# Designing a minibinder against dephospho-CoA kinase

The target is dephospho-CoA kinase from an actinomycete.

Target sequence: MSRRPLVIGLTGAIGVGKSSVLAAFALRGYPVLSADAVVHDLYLRASVRDQLVAQFGADVLGADGEVDRPALARRCFGDGEALAWLEGFLHPLVFDQFAAWVEQCTTTANPPALVVYESPLLFEAGQTDRFDRVLVVTAPETTRRSRLEERGQLERAADREARLWSTERREAAADDLLDNAGTHEQLQEAVDGYIARYAER

Starting sequence of the binder, a 78-residue minibinder: MEEVERLREEAIRLLDRALREGTPEAFEEFIEALKELARARGDPGLVRRVIFKLEFFYRPGEYNEEVAELLRAEIASQ

Folding the sequences together gives this model.
């Protein structure tokens, strides 16, 4: 009887190299999915386009007939009801696609030991309950040090403590950490180590 | 007040930089500034509303003024 895959939520700051980590899991044969890919796929669905046109008019489509994100932003600008409708429409669809993806991975003849879903700002968006474990990708030490030094020049002591609490809380709230420390080989080794921890579930 | 206004101006500056640069450092700085503004202005939902807009309107590496205006308006409103 096959075990359900461990559902890993992968996060970290926007652009911290999460896509490289996600690709490393995919290279090893594990199913991966990103929030960006889900949103892209939603906007390609005829049913989603039809609902957006019904709600907002055809001007939210580009010349190619696809959803034009700038046009949608323009239509929603200054219109809190439009934004609320859009959020209430899209968020359930994102969750449904995530849930369907997990189910697809689970119902195969040989389910994988884990699956990885990447979502930027996962803690800030309040989405941790969806996952069995949350894996945080940390920035390279040089990059992190430069950011802290620049901010330190502009911060008071109380602000520094608040920022440190938030950063430390995010890392402490993570189930697992993965340091994206620079070399491609080091990244691959870190991913291998993570998988080895959970592959025998 | 003056503190909230300063934090708002800083968050907008960092947003504009992050949208143009598209780098992890720029977005991390922006999000931390946004959290500080949210606390100072008593708006616990601010970060989530901005994340929603980034999620559904912004594509990394694709700066667009309409998207930027939508995000700036969320930060500027009080």
């Amino acid at each position: 009887m096959s075990r359900r895959p461990l559902v890993i939520g992968l996060t970290g700051a926007i652009g911290v190299g999460k896509s490289s980590v996600l690709a490393a899991f995919a290279l090893r044969g594990y199913p991966v999915l990103s929030a960006d890919a889900v949103v892209h796929d939603l906007y390609l669905r005829a049913s989603v386009r039809d609902q957006l046109v019904a709600q907002f008019g055809a001007d939210v489509l580009g010349a190619d007939g696809e959803v034009d994100r700038p046009a949608l932003a323009r239509r929603c600008f200054g219109d809190g009801e439009a934004l609320a409708w859009l959020e209430g429409f899209l968020h359930p669809l994102v969750f449904d696609q995530f849930a369907a993806w997990v189910e697809q991975c689970t119902t195969t003849a040989n389910p994988p030991a884990l699956v990885v879903y990447e979502s930027p700002l996962l803690f800030e968006a309040g989405q941790t309950d969806r996952f069995d474990r949350v894996l945080v990708v940390t920035a390279p030490e040089t990059t992190r040090r430069s950011r802290l030094e620049e901010r330190g020049q502009l911060e008071r002591a109380a602000d520094r403590e608040a920022r440190l609490w938030s950063t430390e809380r995010r890392e402490a709230a993570a189930d697992d950490l993965l340091d994206n420390a620079g070399t491609h080989e080091q990244l691959q080794e870190a991913v291998d180590g993570y998988i080895a921890r959970y592959a025998e579930r | 007040m003056e503190e909230v206004e300063r934090l708002r101006e800083e968050a907008i500056r960092l947003l504009d930089r992050a949208l143009r640069e598209g780098t992890p450092e720029a977005f991390e700085e922006f999000i931390e500034a946004l959290k500080e503004l949210a606390r100072a202005r008593g708006d616990p939902g601010l970060v989530r509303r901005v994340i929603f807009k980034l999620e559904f309107f912004y594509r990394p590496g694709e700066y667009n003024e309409e998207v930027a205006e939508l995000l700036r308006a969320e930060i500027a409103s009080q």

All structures and all verdicts on binding below are computed, not measured, so whether any of these designs really binds is unknown.

## Step 1: F27E, E36D, N64F, E66A

Four mutations go into the starting design, which is the first parent sequence. On binder helix 2, F27 rests on the target's I14, while E36 has no steady contact. N64, in the loop before helix 4, sits against the target's P70. E66, at the start of helix 4, packs on the target's R74 and forms a salt bridge with it.

Together they are predicted to diminish binding by a wide margin, and the parent sequence stays. The model no longer places the binder reliably, so no new contacts can be read. Losing the negative charge opposite R74 may contribute, but the four mutations are not separated here.

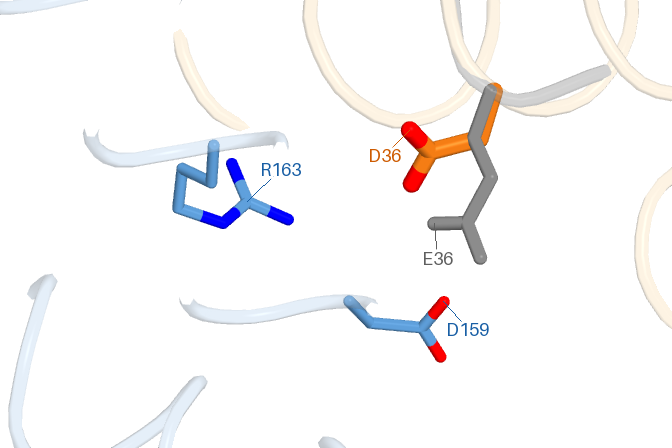
Close-up of E36D laid onto the parent pose, old side chain gray and new one orange, with target residues D159 and R163 in blue. In every panel, a dashed line is a polar contact in that particular model; a bond that most other predictions lack is treated as absent in the text.

## Step 2: R17S, F27H, E55V, Y58D

R17, on helix 1, has no steady contact with the target. F27 again covers I14. E55, on helix 3, only grazes the target's V39, R69, H91 and V94, and Y58, in the loop that follows, lightly meets R69.

The combination is computed to be unfavorable, though not drastically so, and the parent sequence is kept. H27 still reaches I14, V55 has only light contacts, and the backbone of D58 hydrogen-bonds to R69. Elsewhere, binder R48 gains a salt bridge with the target's E87, while P24 loses V16 and K35 no longer packs on E124. These mixed changes do not clearly explain the result.

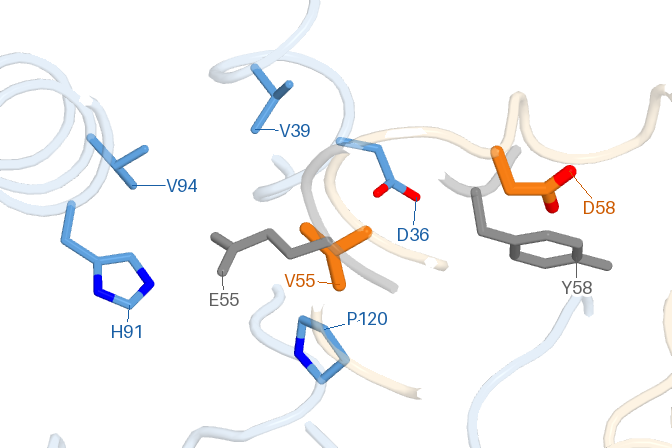
Close-up of E55V and Y58D, with target residues D36, V39, H91, V94 and P120.

## Step 3: I31L, R39T, Y58W, L70K

I31, on helix 2, packs on the target's L121, and R39, farther along that helix, touches nothing steadily. Y58 has its light contact with R69. L70, on helix 4, is buried against the target's A73, F77 and L83.

This set is predicted to diminish binding severely, so none of it is carried forward. The pose becomes unreliable. A plausible contributor is L70K, which puts a charged side chain into a greasy patch, though the other three changes could also matter.

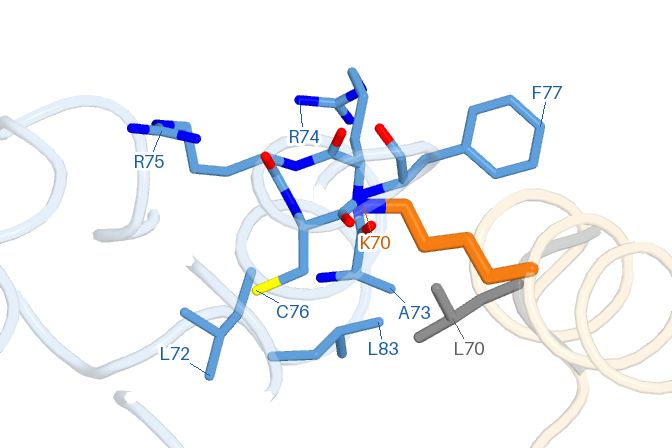
Close-up of L70K laid onto the parent pose, with target residues L72, A73, R74, R75, C76, F77 and L83.

## Step 4: R59Y

This single mutation is in the loop after helix 3. R59 lies along the target's R69, even though both carry a positive charge.

The swap to tyrosine is computed to be strongly unfavorable, and the parent sequence remains. No trustworthy placement survives. The contacts do not explain this: removing one of two like charges might have been expected to help.

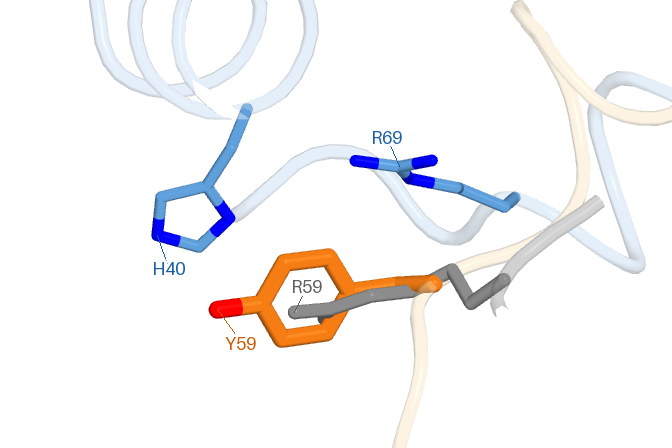
Close-up of R59Y, with target residues H40 and R69.

## Step 5: E69Y

E69, on helix 4, packs on the ring of the target's F77. The mutation replaces a flexible acidic chain with a bulky aromatic one.

Binding is again predicted to diminish greatly, and E69 stays in the parent sequence. The interface cannot be modelled with confidence. Tyrosine's extra bulk may be hard to fit beside F77, although no reliable contacts are available to confirm it.

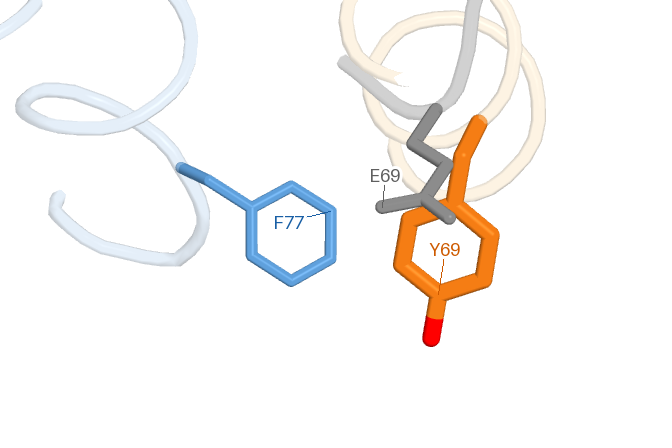
Close-up of E69Y laid onto the parent pose, with target residue F77.

## Step 6: F27R, E29A, R48E, L70A

F27 covers I14. E29, also on helix 2, packs on the target's R151 but lies near the like-charged E150. R48, on helix 3, grazes E124, A125 and G126, and L70 fills the patch formed by A73, F77 and L83.

The group is computed to be highly unfavorable, leaving the parent sequence unchanged. The binder has no dependable position in the model. R48E places a negative charge near the target's E124, which could add repulsion, but its share of the loss is unknown.

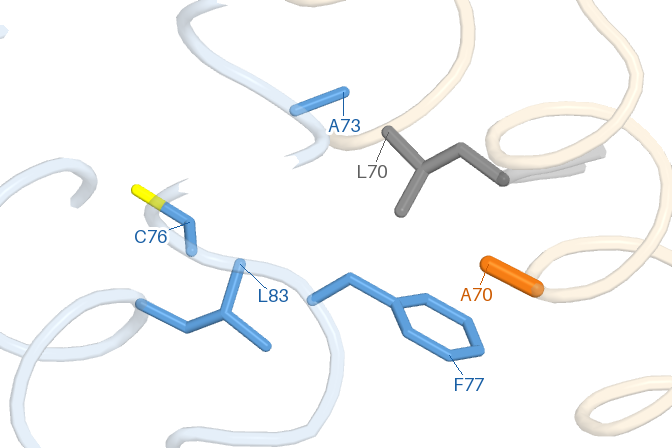
Close-up of L70A, with target residues A73, C76, F77 and L83.

## Step 7: E28R, I51T, F52L, F56D

E28, on helix 2, packs on the target's A13 and forms salt bridges with R147 and R170. The other three positions are on helix 3: I51 packs on L121, E124 and A125; F52 on L86 and E87; and F56 on V39, L90, H91 and V94, with its backbone hydrogen-bonded to Y43.

The four together are predicted to diminish binding by a large amount, and the parent sequence holds. The predicted complex loses its definition. F56D would set a charge among largely nonpolar neighbors, a likely but unisolated part of the problem.

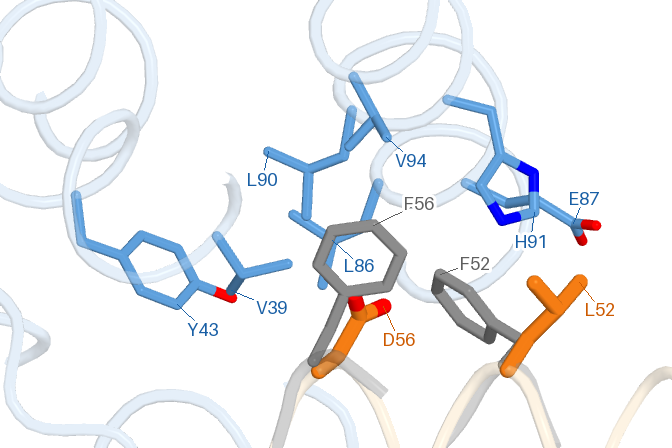
Close-up of F56D and F52L laid onto the parent pose, with target residues V39, Y43, L86, E87, L90, H91 and V94.

## Step 8: K53R

K53, on helix 3, lies against the target's L83. Arginine keeps the positive charge and adds a larger, flatter end group.

This mutation is predicted to boost binding, and K53R joins the parent sequence. R53 still packs on L83, while the whole pose shifts. Binder R48 now forms a salt bridge with E87, the backbone of Y58 hydrogen-bonds to R69, and E66 also reaches P70. P24 loses V16 and V47 loses E124. The gain may come from the charge pairing at E87 that accompanies the shift.

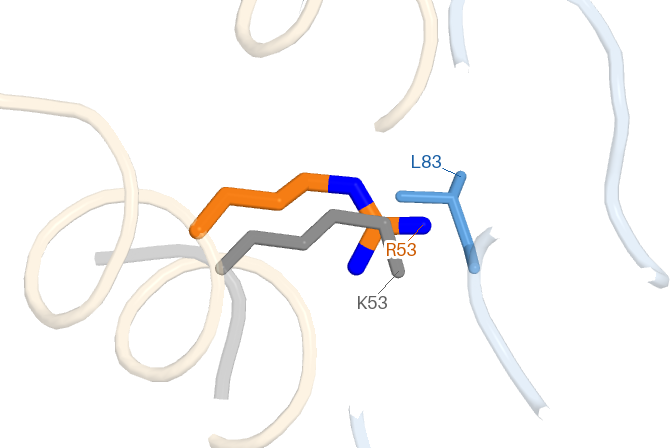
Close-up of K53R, with target residue L83.

## Step 9: E55Q

In the new parent sequence, E55 makes only slight contact with the target's V39, R69 and H91. Glutamine has nearly the same size but no charge.

The mutation is computed to be neutral, and it is not carried forward. Q55 packs on V39, and its backbone hydrogen-bonds to R69. In exchange, F52 loses L86 and E87, and F56 loses V94. The gains and losses probably offset each other.

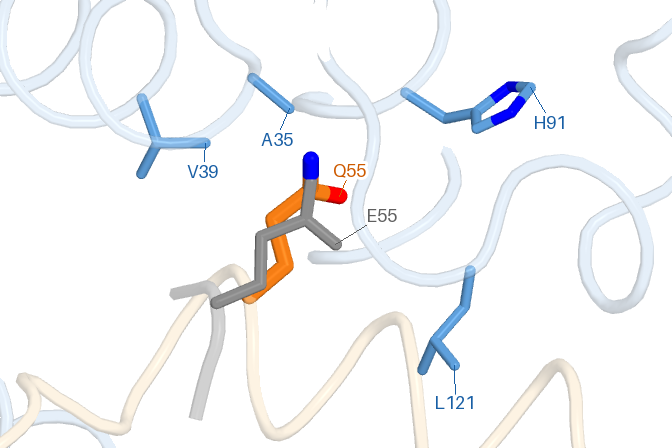
Close-up of E55Q, with target residues A35, V39, H91 and L121.

## Step 10: P60E

P60, in the loop between helices 3 and 4, just brushes the target's D36.

Replacing it with glutamate is predicted to diminish binding sharply, so P60 remains. The model gives no settled interface. A new negative charge close to D36 would be expected to repel it.

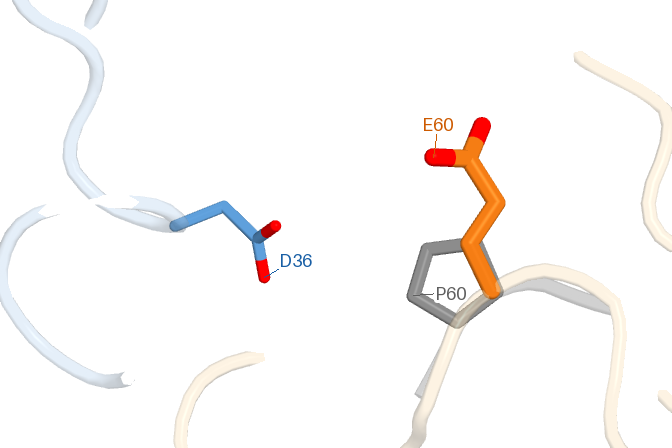
Close-up of P60E laid onto the parent pose, with target residue D36.

## Step 11: R53T

The arginine introduced at position 53 packs on L83. Threonine is shorter and uncharged.

The change is computed to be very unfavorable, and R53 stays in the parent sequence. The pose moves again: T53 meets F77 instead, F52 packs on L83, and E55 hydrogen-bonds to H91. These new contacts do not make up for the change, perhaps because threonine lacks arginine's length and charge.

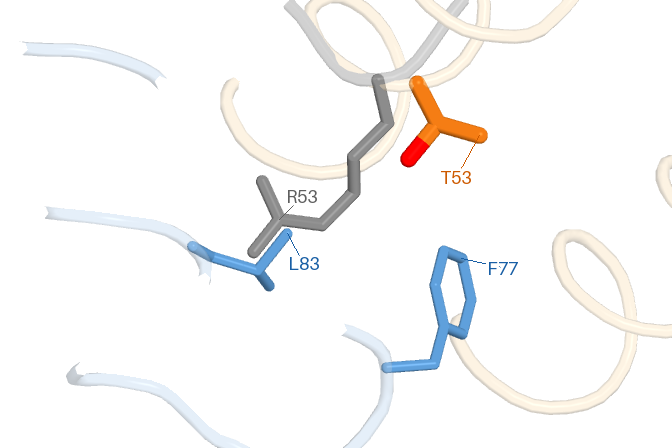
Close-up of R53T, with target residues F77 and L83.

## Step 12: L70A

Here L70 is changed alone. It still sits against the target's A73, F77 and L83.

Trimming it to alanine is predicted to diminish binding by a wide margin, and the parent sequence keeps its leucine. The predicted pose falls apart. Alanine is nonpolar too, so the likely loss is bulk: it is too small to fill the same space.

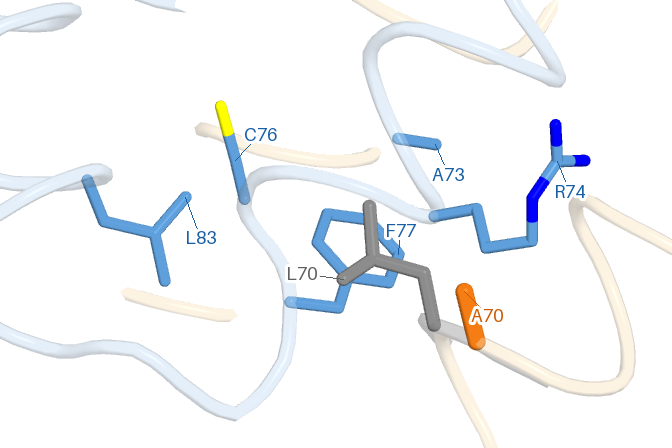
Close-up of L70A, with target residues A73, R74, C76, F77 and L83.

## Step 13: E66L

E66 packs on the target's P70 and R74 and holds a salt bridge with R74. Leucine is of broadly similar size but has no charge.

Computed binding drops heavily, and E66 is retained. No confident contacts remain to be read. Loss of the charge pairing with R74 is the simplest explanation.

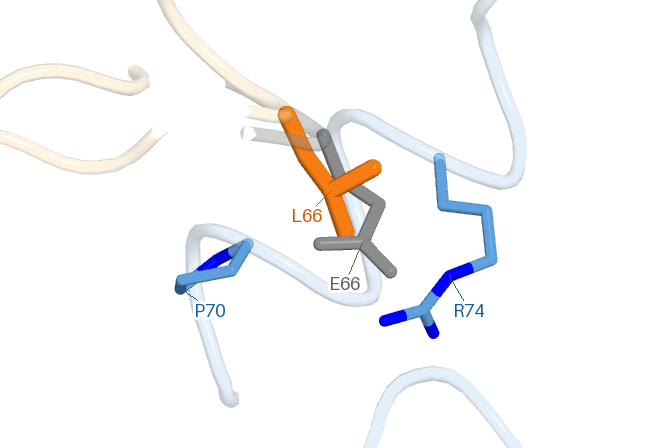
Close-up of E66L, with target residues P70 and R74.

## Step 14: I31E, R48D, N64G, L70A

In the current parent sequence, I31 has no steady contact, R48 forms its salt bridge with E87, N64 packs on P70, and L70 occupies the A73, F77 and L83 patch.

The set is computed to be deeply unfavorable, and the parent sequence stands. The binder is not placed with any certainty. L70A alone was already predicted to be very harmful, so it could account for much of this; the other three remain unresolved.

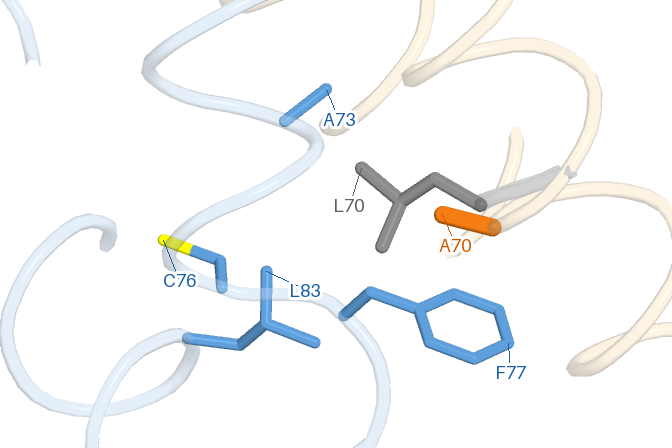
Close-up of L70A laid onto the parent pose, with target residues A73, C76, F77 and L83.

## Step 15: P24E, E55Q, N64S, A73S

P24, on helix 2, grazes the target's I14. E55 has its light contacts with V39, R69 and H91, N64 packs on P70, and A73, late in helix 4, barely reaches F77.

Together these mutations are predicted to boost binding, and all four enter the parent sequence. E24 packs on G15, Q55 on V39, S64 on P70 and S73 on F77; the backbone of Q55 also hydrogen-bonds to R69. R53 takes over from R48 in the salt bridge with E87. As E55Q was neutral alone, the gain probably needs one or more of the other changes, but which is unknown.

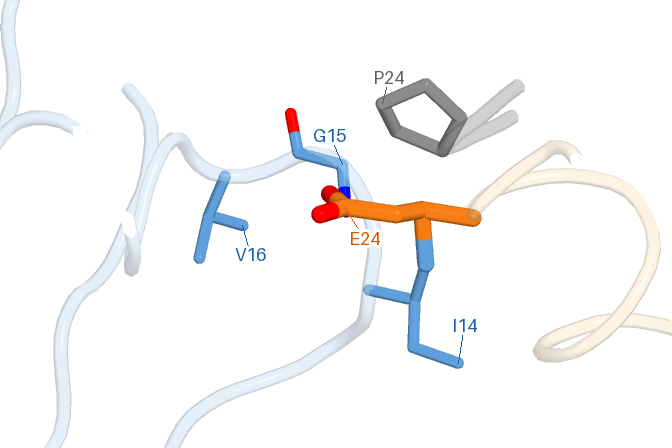
Close-up of P24E, with target residues I14, G15 and V16.

## Step 16: F57Y

F57, on helix 3, is surrounded by the target's L72, A73, C76, L83 and L86. Tyrosine keeps the ring and adds a polar hydroxyl.

The mutation is computed to be unfavorable, and the parent sequence keeps F57. Y57 retains most of these neighbors but loses L83. The hydroxyl probably suits this greasy pocket poorly.

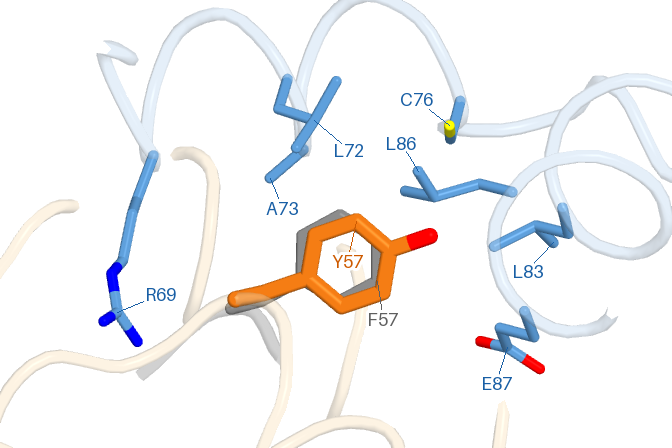
Close-up of F57Y, with target residues R69, L72, A73, C76, L83, L86 and E87.

## The final design

The best design overall is the parent sequence from step 15, carrying P24E, K53R, E55Q, N64S and A73S. Its predicted binding is far better than that of the starting design.

Final sequence: MEEVERLREEAIRLLDRALREGTEEAFEEFIEALKELARARGDPGLVRRVIFRLQFFYRPGEYSEEVAELLRSEIASQ

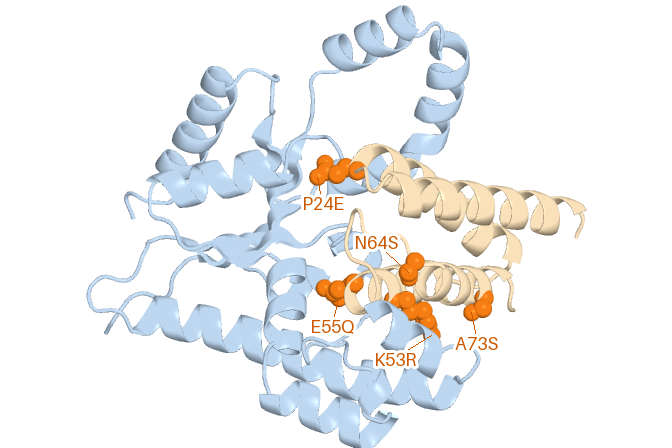
The whole final complex, target pale blue and binder pale orange, with the side chains that differ from the start as orange spheres.

## What this target wants from a binder

The predictions favor a greasy core made by helices 3 and 4. L70 needs to stay large and nonpolar against A73, F77 and L83, since alanine alone is computed to be very harmful. F57 favors a plain aromatic ring over one with a hydroxyl. F56 fills a similar role near V39 and L90, but its only replacement, aspartate, came in a group.

Around that core, charge matters. Position 53 favors arginine over lysine, and both far over threonine, beside L83 and E87. Position 66 favors an acid facing R74: leucine alone fails in the predictions, and alanine appears only in a losing group.

The connecting loop favors keeping R59 and P60; the reason is unclear for R59, while an acid at 60 probably suffers near D36. E69 is best not exchanged for tyrosine beside F77.

Other positions are less certain. Glutamine is tolerated at 55. Serine at 64 and 73 and glutamate at 24 appear in a favorable group, without individual proof. Polar replacements of F27 occur only in losing groups, so keeping phenylalanine is the cautious choice rather than an established need.